# Minibinder substitutions against a putative tRNA methyltransferase

The target is a putative tRNA (cytidine(34)-2'-O)-methyltransferase from Bacillota.

Target sequence: MLNIVLVNPEIPQNTGNIARTCAATGAKLHLIKPLGFELSDKYLKRAGLDYWHLMTYEVHENWEDFLSKNPGACLHYATTKAPHAYCEVAYGPDDYIVFGRETKGLDEDLLARNYDRCIRIPMRHDARSLNLSNSVAIVLYEALRQQDFPGLEAQGRLHHTRPEGPEWKDYV

Starting binder sequence: VSLYPDDPSDERAEALADALRDTLDDADEIVEYFEMVGYSPRQARRVLRRMLRATRRDPRLRELRRRMRAALRALARQ

Structure prediction before any mutation:
Amino acid sequence: MLNIVLVNPEIPQNTGNIARTCAATGAKLHLIKPLGFELSDKYLKRAGLDYWHLMTYEVHENWEDFLSKNPGACLHYATTKAPHAYCEVAYGPDDYIVFGRETKGLDEDLLARNYDRCIRIPMRHDARSLNLSNSVAIVLYEALRQQDFPGLEAQGRLHHTRPEGPEWKDYV
Amino acid sequence: VSLYPDDPSDERAEALADALRDTLDDADEIVEYFEMVGYSPRQARRVLRRMLRATRRDPRLRELRRRMRAALRALARQ
Repeated sequence: MLNIVLVNPEIPQNTGNIARTCAATGAKLHLIKPLGFELSDKYLKRAGLDYWHLMTYEVHENWEDFLSKNPGACLHYATTKAPHAYCEVAYGPDDYIVFGRETKGLDEDLLARNYDRCIRIPMRHDARSLNLSNSVAIVLYEALRQQDFPGLEAQGRLHHTRPEGPEWKDYV
Repeated sequence: VSLYPDDPSDERAEALADALRDTLDDADEIVEYFEMVGYSPRQARRVLRRMLRATRRDPRLRELRRRMRAALRALARQ
């Protein structure tokens, strides 16, 4: 089970979108306090009742509490300051991908101590940072791709229209 | 100290406005954001005024400022 870790998330709509992504993929969501919002049954229901029963999540009092409960975790730190592209890194089936708060990202002291484990999404030189929920989806789906999308449905079908295409056999 | 005090610095207000720009599409979503973070309408209006001031010269945030002004009006009716 892959793990998404949000350190001090600030915008509840982003966390809600990320929770939806975690529910759809079977990833576990970790929230590291302090949060910029209240986590109540009221807000969970407003974010979508259908998603929360499908997901696993845990709230941690601080970073040290998270580390103490997850000894030996293989951590990847998402930051635009990283020396590696996210797709150059090998992801294990139980790895942790760590994201910072929307306004400031991850603490630079944490990043400096773990710099070789930092990953970035390639962007144009002058591009602004991506929305947090988009960044999570991009990196999580690379990690899932490397695991061959375990337990995920990879094929669908048209409901009302037959697909168009060449009526020829594969010649391989 | 709260991550989002009801009278943030200009730097914090600008950072919050920038982060909300990519997440929230209209005034109703901005109002919902402040409700979900536990702000009263009065606290939310104070923060919105600060964000409008901090972003007043950024042309990239013109549409966001329009939405924030609409949210400010909506909160004044509560």

All structures and binding changes are computed rather than measured, and reflect how a prediction model rates each variant's interface.

## Variant 1: Ala19 to Val, Leu20 to Pro, Glu32 to Val, Met36 to Leu

These substitutions in helices 1 and 2 are predicted to be very harmful, so the starting sequence remains the working design. The variant cannot be placed reliably. Originally, binder Leu20 rests on target Ile11, and binder Glu32 forms a salt bridge with target Arg46. Proline may distort the first helix, and valine cannot keep the charge pair.

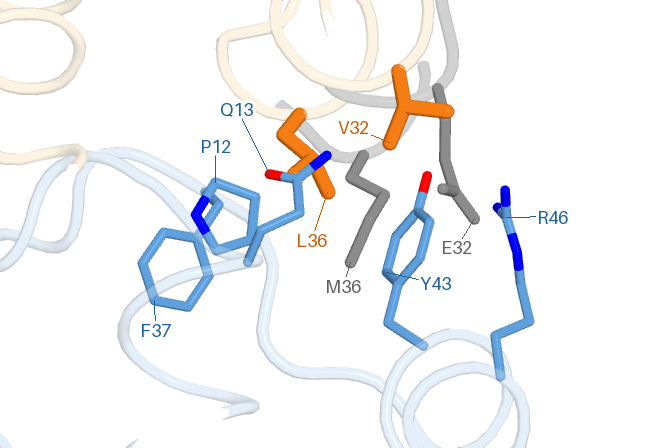
Met36 to Leu and Glu32 to Val, overlaid on the earlier pose near target Pro12, Tyr43 and Arg46, with old side chains gray, new ones orange and target residues blue. Dashes in these pictures mark polar contacts in a single prediction; the text counts only contacts that most of the models share.

## Variant 2: Leu3 to Ala, Val37 to Ala

The double alanine variant ranks better and becomes the working design. Binder position 3, in the opening loop, gives up packing against target Glu10, Pro34 and Gly36, while position 37 in helix 2 leaves target Pro12. Elsewhere, binder Arg12 gains bonds to target Glu10 and Thr103, and binder Met36 forms a backbone-to-backbone hydrogen bond with target Glu38. Smaller side chains may let the binder settle more closely.

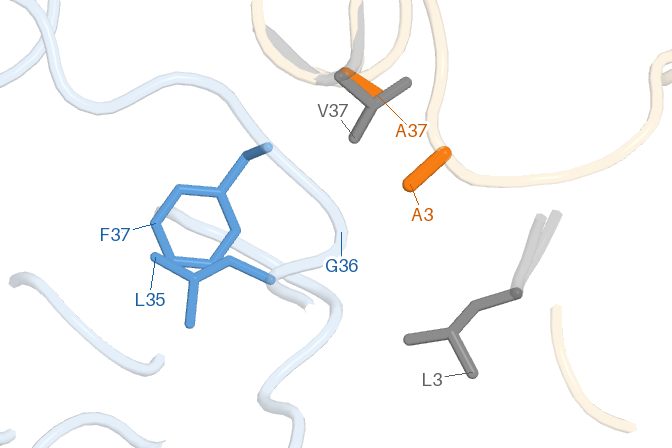
Leu3 to Ala and Val37 to Ala near target Leu35, Gly36 and Phe37, with the old binder overlaid on the new pose.

## Variant 3: Tyr33 to Phe, Glu35 to Arg, Met36 to Ala

This helix 2 combination underperforms badly in silico and is dropped, with no dependable pose. In the working design, binder Glu35 pairs with target Lys42 and Arg46, which would probably repel an arginine. Alanine also removes most of the side chain that binder Met36 lays against target Pro12 and Tyr43.

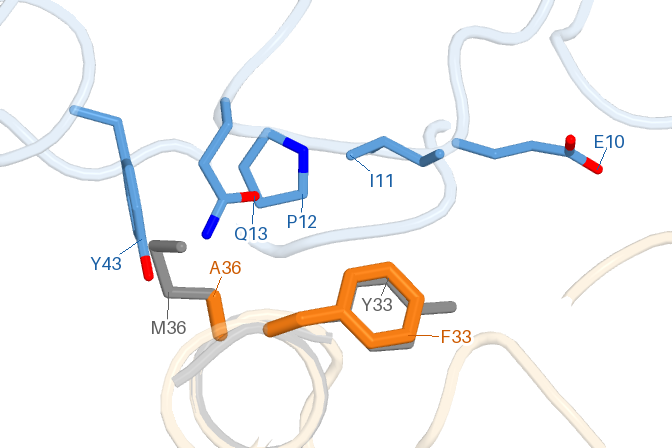
Met36 to Ala and Tyr33 to Phe beside target Ile11, Pro12 and Tyr43.

## Variant 4: Ala3 to Gly, Arg12 to Tyr, Thr23 to Ser

Together these are predicted to be beneficial, and all enter the working design. Binder Gly3 has no lasting contact. In helix 1, Tyr12 lies against target Thr103, replacing arginine's polar bonds. Binder Ser23 still meets target Ile11 and hydrogen bonds to Asn14, but loses the bond to Asn131. The backbone of binder Glu29 gains a hydrogen bond to target Gln13. This mix of gains and losses singles out no cause.

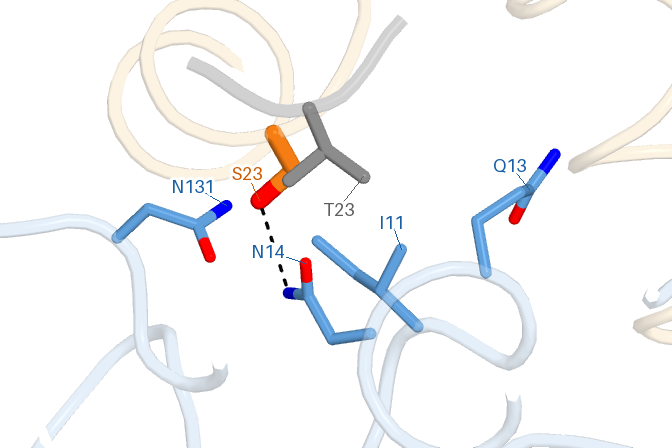
Thr23 to Ser among target Ile11, Gln13, Asn14 and Asn131.

## Variant 5: Leu24 to Ile, Glu35 to Arg

The pair is predicted to diminish binding sharply and is not kept. No trustworthy complex emerges. Arginine would turn binder Glu35's salt bridge with target Arg46 into a meeting of like charges. In the binder loop after helix 1, isoleucine's branching may also disturb the fit against target Gln13.

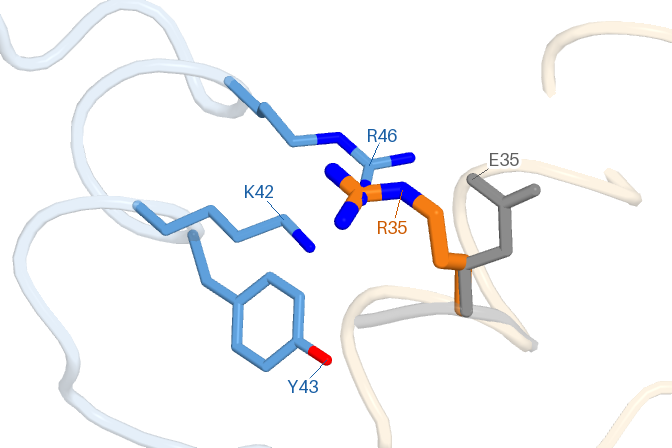
Glu35 to Arg, overlaid on the earlier pose near target Lys42, Tyr43 and Arg46.

## Variant 6: Glu32 to Leu, Met36 to Glu, Tyr39 to Arg, Ala70 to Arg

This variant outperforms the working design in silico and replaces it. Binder Leu32 packs against target Arg46, which Glu32 was by now only grazing. Binder Glu36 keeps methionine's contacts with target Pro12, Tyr43 and Glu38, loses Ala47, and adds a salt bridge to Arg46. Binder Glu35 switches to target Lys42, so each of these basic residues has its own acidic partner, a plausible source of the gain. Binder Arg39, in a loop, and Arg70, in helix 4, make no persistent target contact.

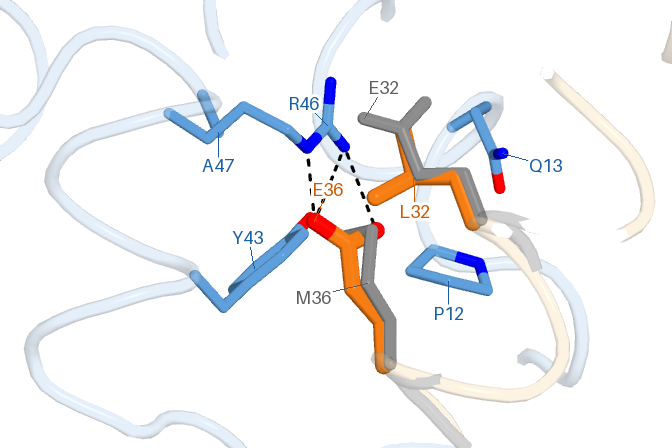
Met36 to Glu and Glu32 to Leu beside target Pro12, Tyr43 and Arg46.

## Variant 7: Tyr4 to Asn, Glu36 to Tyr

These substitutions are predicted to be harmful and are set aside. The binder's opening loop loses Tyr4's contact with target Gly36. Binder Tyr36 reaches further, to target Gln13 and the Ala47 backbone, but cannot form a salt bridge. Binder Glu35 moves from target Lys42 to Arg46, and binder Leu32 loses its packing. The wider contact apparently fails to cover these losses.

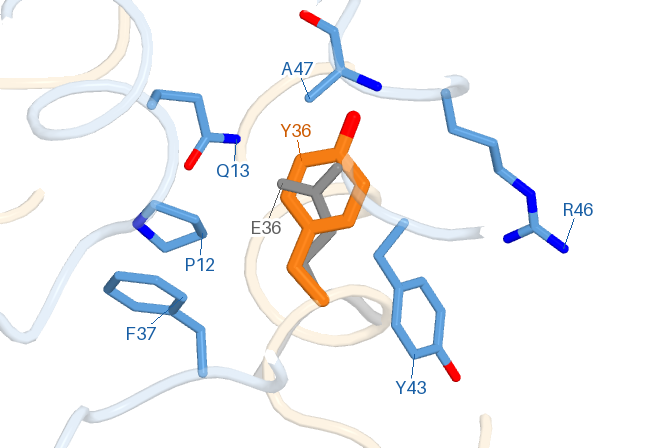
Glu36 to Tyr among target Pro12, Gln13, Tyr43, Arg46 and Ala47.

## Variant 8: Ser2 to Met, Ala15 to Asn, Arg21 to Trp, Leu32 to Gln

The variant ranks worse, leaving the working design unchanged. Binder Met2 gains packing against target Glu10 and Pro34 through Gly36, and binder Gln32 hydrogen bonds to target Arg46. In helix 1, Asn15 stays on target Thr103, while Trp21 only brushes target Arg128, where arginine packed. The contacts mostly look favorable and do not explain the result.

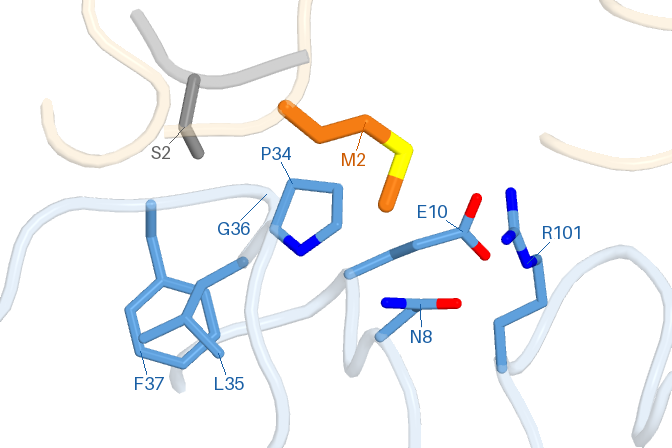
Ser2 to Met beside target Glu10, Pro34, Leu35 and Gly36.

## Variant 9: Ala19 to Val, Glu29 to Leu, Tyr33 to His

This set is predicted to be strongly deleterious and is discarded. Without a reliable pose, only the old contacts offer clues. Binder Tyr33 covers target Ile11 and Pro12, a nonpolar patch that histidine may suit less well. Valine, which favors helices less than alanine, could also crowd target Glu102.

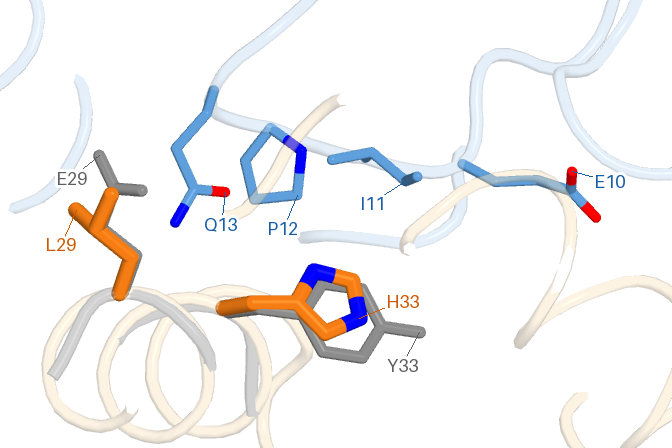
Tyr33 to His and Glu29 to Leu, overlaid on the earlier pose near target Ile11, Pro12 and Gln13.

## Variant 10: Glu29 to Lys, Leu32 to Asn, Ala37 to Ser

With these helix 2 substitutions the binder ranks far worse, and none is retained. Binder Lys29 loses the backbone hydrogen bond to target Gln13, and Asn32 hardly reaches target Arg46. Binder Ser37 only skims target Gly36. Unchanged Ser23 also comes away from target Ile11, suggesting that the loosening spreads to helix 1.

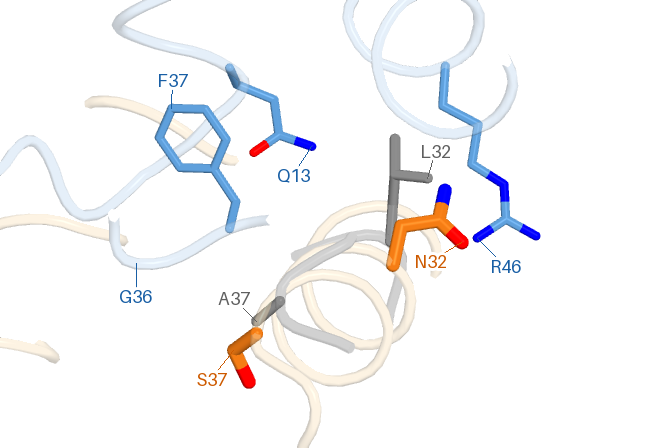
Leu32 to Asn and Ala37 to Ser near target Gln13, Gly36, Phe37 and Arg46.

## Variant 11: Tyr12 to Leu, Leu32 to Glu, Gln43 to Ala

The combination is predicted to diminish binding greatly, so the working design stands. The variant's placement is uncertain. Leucine cannot make the hydrogen bond that binder Tyr12 now offers target Glu10, and restoring Glu32 may concentrate too much charge beside binder Glu35 and Glu36. Binder Gln43, in helix 3, has no stable target contact to lose.

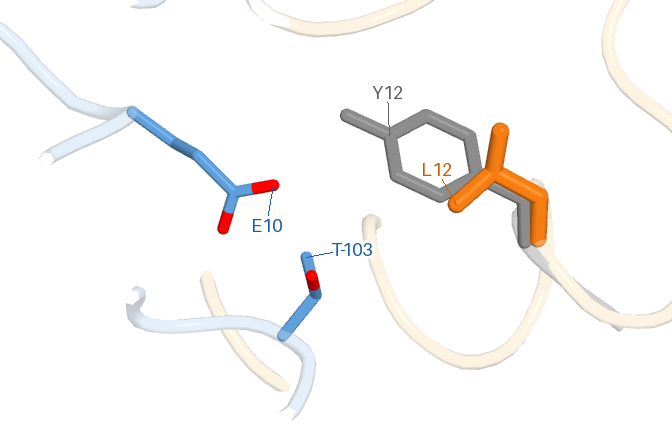
Tyr12 to Leu, overlaid on the earlier pose near target Glu10 and Thr103.

## Variant 12: Tyr33 to Phe, Glu36 to Ile, Ala37 to Trp

In silico, this more hydrophobic helix 2 underperforms by a wide margin and is dropped. Binder Phe33 preserves the packing on target Ile11 and Pro12, and Trp37 engages target Gly36 and Phe37. However, binder Ile36 lacks both the salt bridge to target Arg46 and the backbone bond to target Glu38, and binder Glu35 leaves target Lys42. These polar losses may outweigh the added packing.

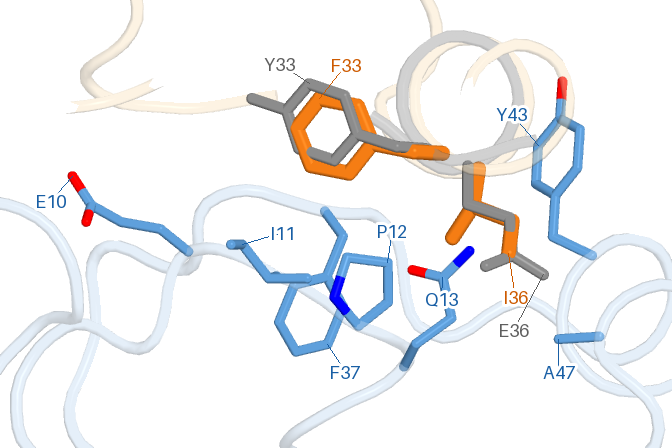
Glu36 to Ile and Tyr33 to Phe beside target Ile11, Pro12, Phe37 and Tyr43.

## Variant 13: Leu32 to His, Glu35 to Gln, Glu36 to Asp, Ala37 to His

These are predicted to be very harmful together and are not adopted. The binder takes a different pose, with its Asp36 pairing with target Lys42 and its His37 bonding to target Asp41. Binder Gln35 has no consistent partner, and none of the new residues holds target Arg46. Aspartate may be too short for glutamate's role, though its effect is not isolated.

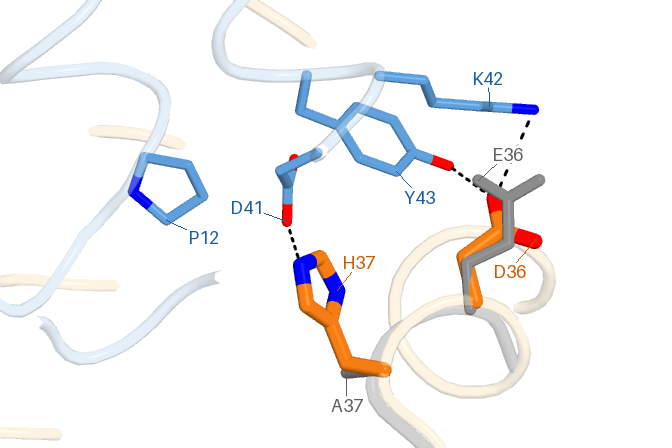
Glu36 to Asp and Ala37 to His near target Asp41, Lys42 and Tyr43, with the old binder overlaid on the new pose.

## Variant 14: Leu20 to Phe, Arg21 to Phe, Ala37 to Leu

This variant ranks much worse and is left behind. Binder Phe20 only glances off target Ile11, where leucine packed, while Phe21 stays against target Arg128. Binder Leu37 gains packing on target Pro12, Gly36 and Phe37, but the nearby bonds to target Lys42 and Glu38 disappear. Extra bulk may prop helix 2 out of position.

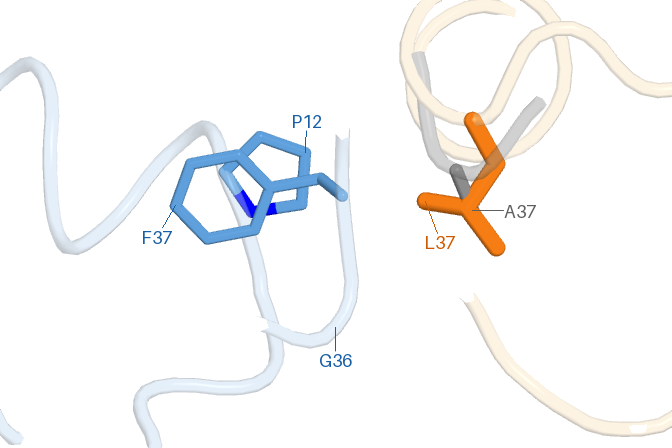
Ala37 to Leu beside target Pro12, Gly36 and Phe37.

## Variant 15: Arg21 to Lys, Glu29 to Leu

The pair is predicted to be highly deleterious, yields no credible pose and is rejected. The old contacts explain little: lysine keeps binder Arg21's charge near target Arg128, and binder Glu29 bonds to target Gln13 through its backbone, which leucine could in principle also do.

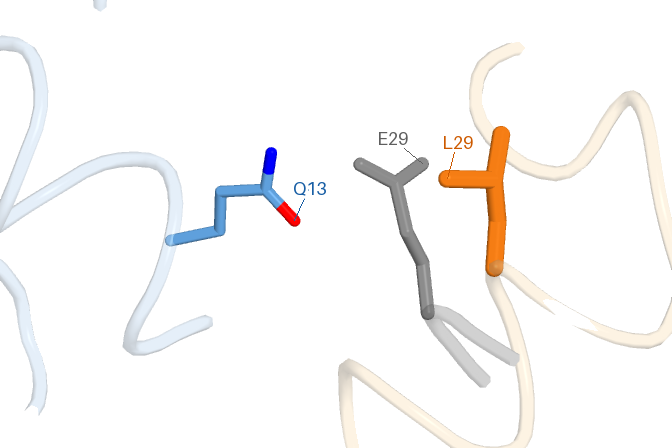
Glu29 to Leu beside target Gln13.

## Variant 16: Ser2 to Lys, Ala15 to Gly, Glu35 to Thr, Ala37 to Asp

These substitutions underperform severely in silico and are not carried forward. The model finds no convincing arrangement. Threonine forfeits binder Glu35's salt bridge with target Lys42, and glycine may weaken helix 1 where it meets target Thr103. Aspartate would also put a charge near nonpolar target Phe37.

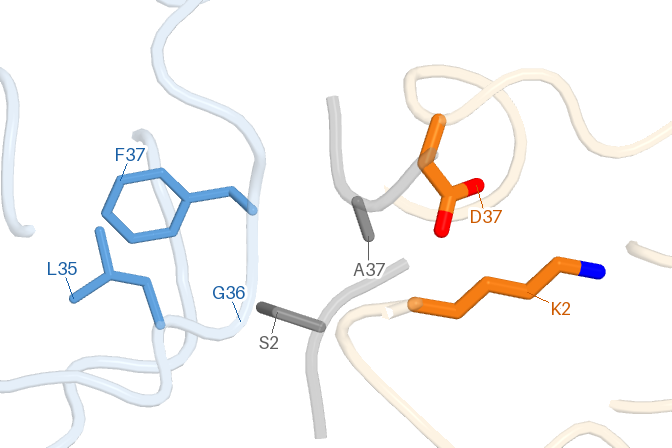
Ser2 to Lys and Ala37 to Asp near target Leu35, Gly36 and Phe37.

## Variant 17: Glu35 to Asp, Glu36 to Met

Changing these neighbors is predicted to diminish binding, and the working design keeps its glutamates. Binder Met36 retains the packing on target Pro12 and Tyr43 and the backbone bond to target Glu38. Binder Asp35 takes over target Arg46, leaving target Lys42 without its partner. One acid appears to serve this basic patch less well than two.

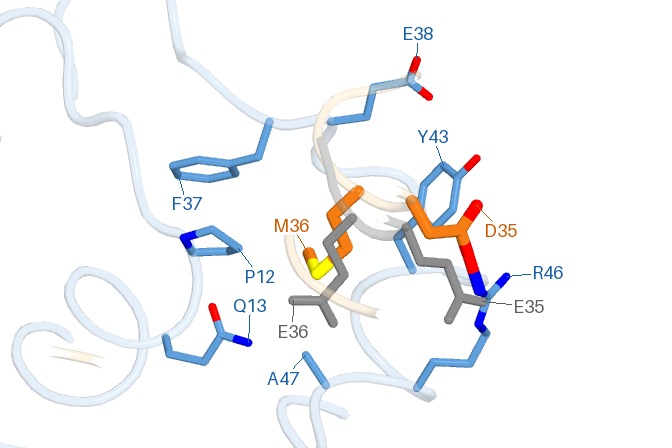
Glu36 to Met and Glu35 to Asp near target Pro12, Glu38, Tyr43 and Arg46.

## Variant 18: Leu32 to Glu, Glu36 to Trp

The variant ranks far worse and is not kept. Binder Trp36 spreads over target Pro12, Tyr43, Ala47 and Leu49 and keeps its backbone bond, but gives up target Arg46. Binder Glu35 picks up that salt bridge, while Glu32 scarcely meets the arginine. Lost packing around target Arg46 may matter more than tryptophan's added surface.

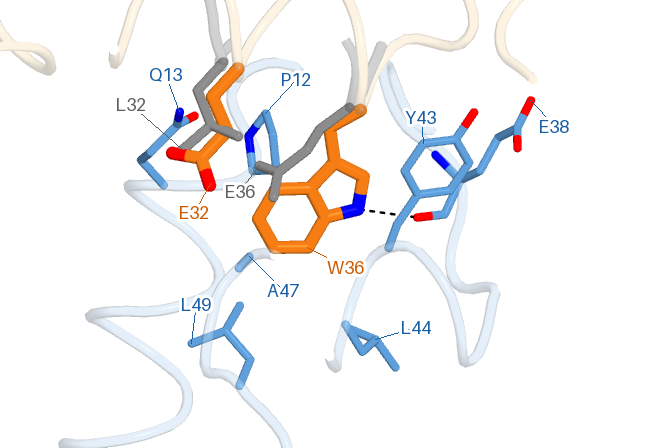
Glu36 to Trp and Leu32 to Glu near target Pro12, Tyr43, Ala47 and Leu49.

## The final design

Variant 6 is the best overall and ranks far better than the start. It carries Leu3 to Gly, Arg12 to Tyr, Thr23 to Ser, Glu32 to Leu, Met36 to Glu, Val37 to Ala, Tyr39 to Arg and Ala70 to Arg.

Final binder sequence: VSGYPDDPSDEYAEALADALRDSLDDADEIVLYFEEAGRSPRQARRVLRRMLRATRRDPRLRELRRRMRRALRALARQ

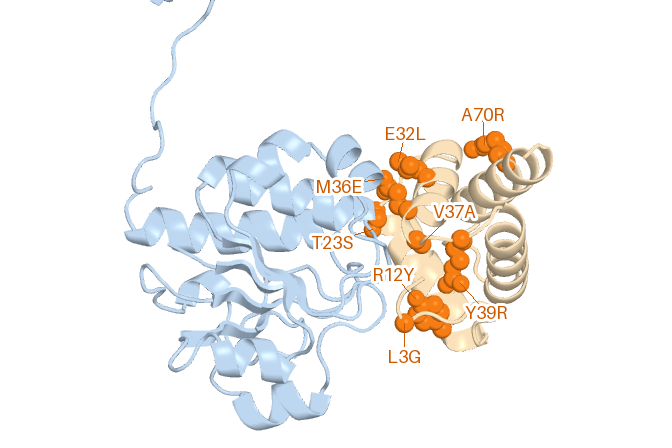
The final complex, with the target pale blue, the binder pale orange and side chains that differ from the start as orange spheres.

## What this target wants from a binder

Every variant combines substitutions, so preferences at single positions are inferences. On binder helix 2, the predictions favor glutamates at 35 and 36, facing target Lys42 and Arg46. Binder Glu36 also packs against target Pro12 and Tyr43 and bonds to the Glu38 backbone. Around this pair, they favor Leu32 against target Arg46, Tyr33 over target Ile11 and Pro12, Glu29 beside target Gln13, and a small alanine at 37.

Along helix 1, the favored design places Tyr12 by target Glu10 and Thr103, small alanines at 15 and 19 by target Thr103 and Glu102, and nonpolar Leu20 on target Ile11. Binder Asp22 pairs with target Arg128, and Ser23 hydrogen bonds to target Asn14.

The predictions argue against a positive charge at binder position 35, replacing Glu29, large hydrophobic groups at 36 or 37, and proline or glycine within helix 1. They favor matched charges and a close backbone fit over added bulk.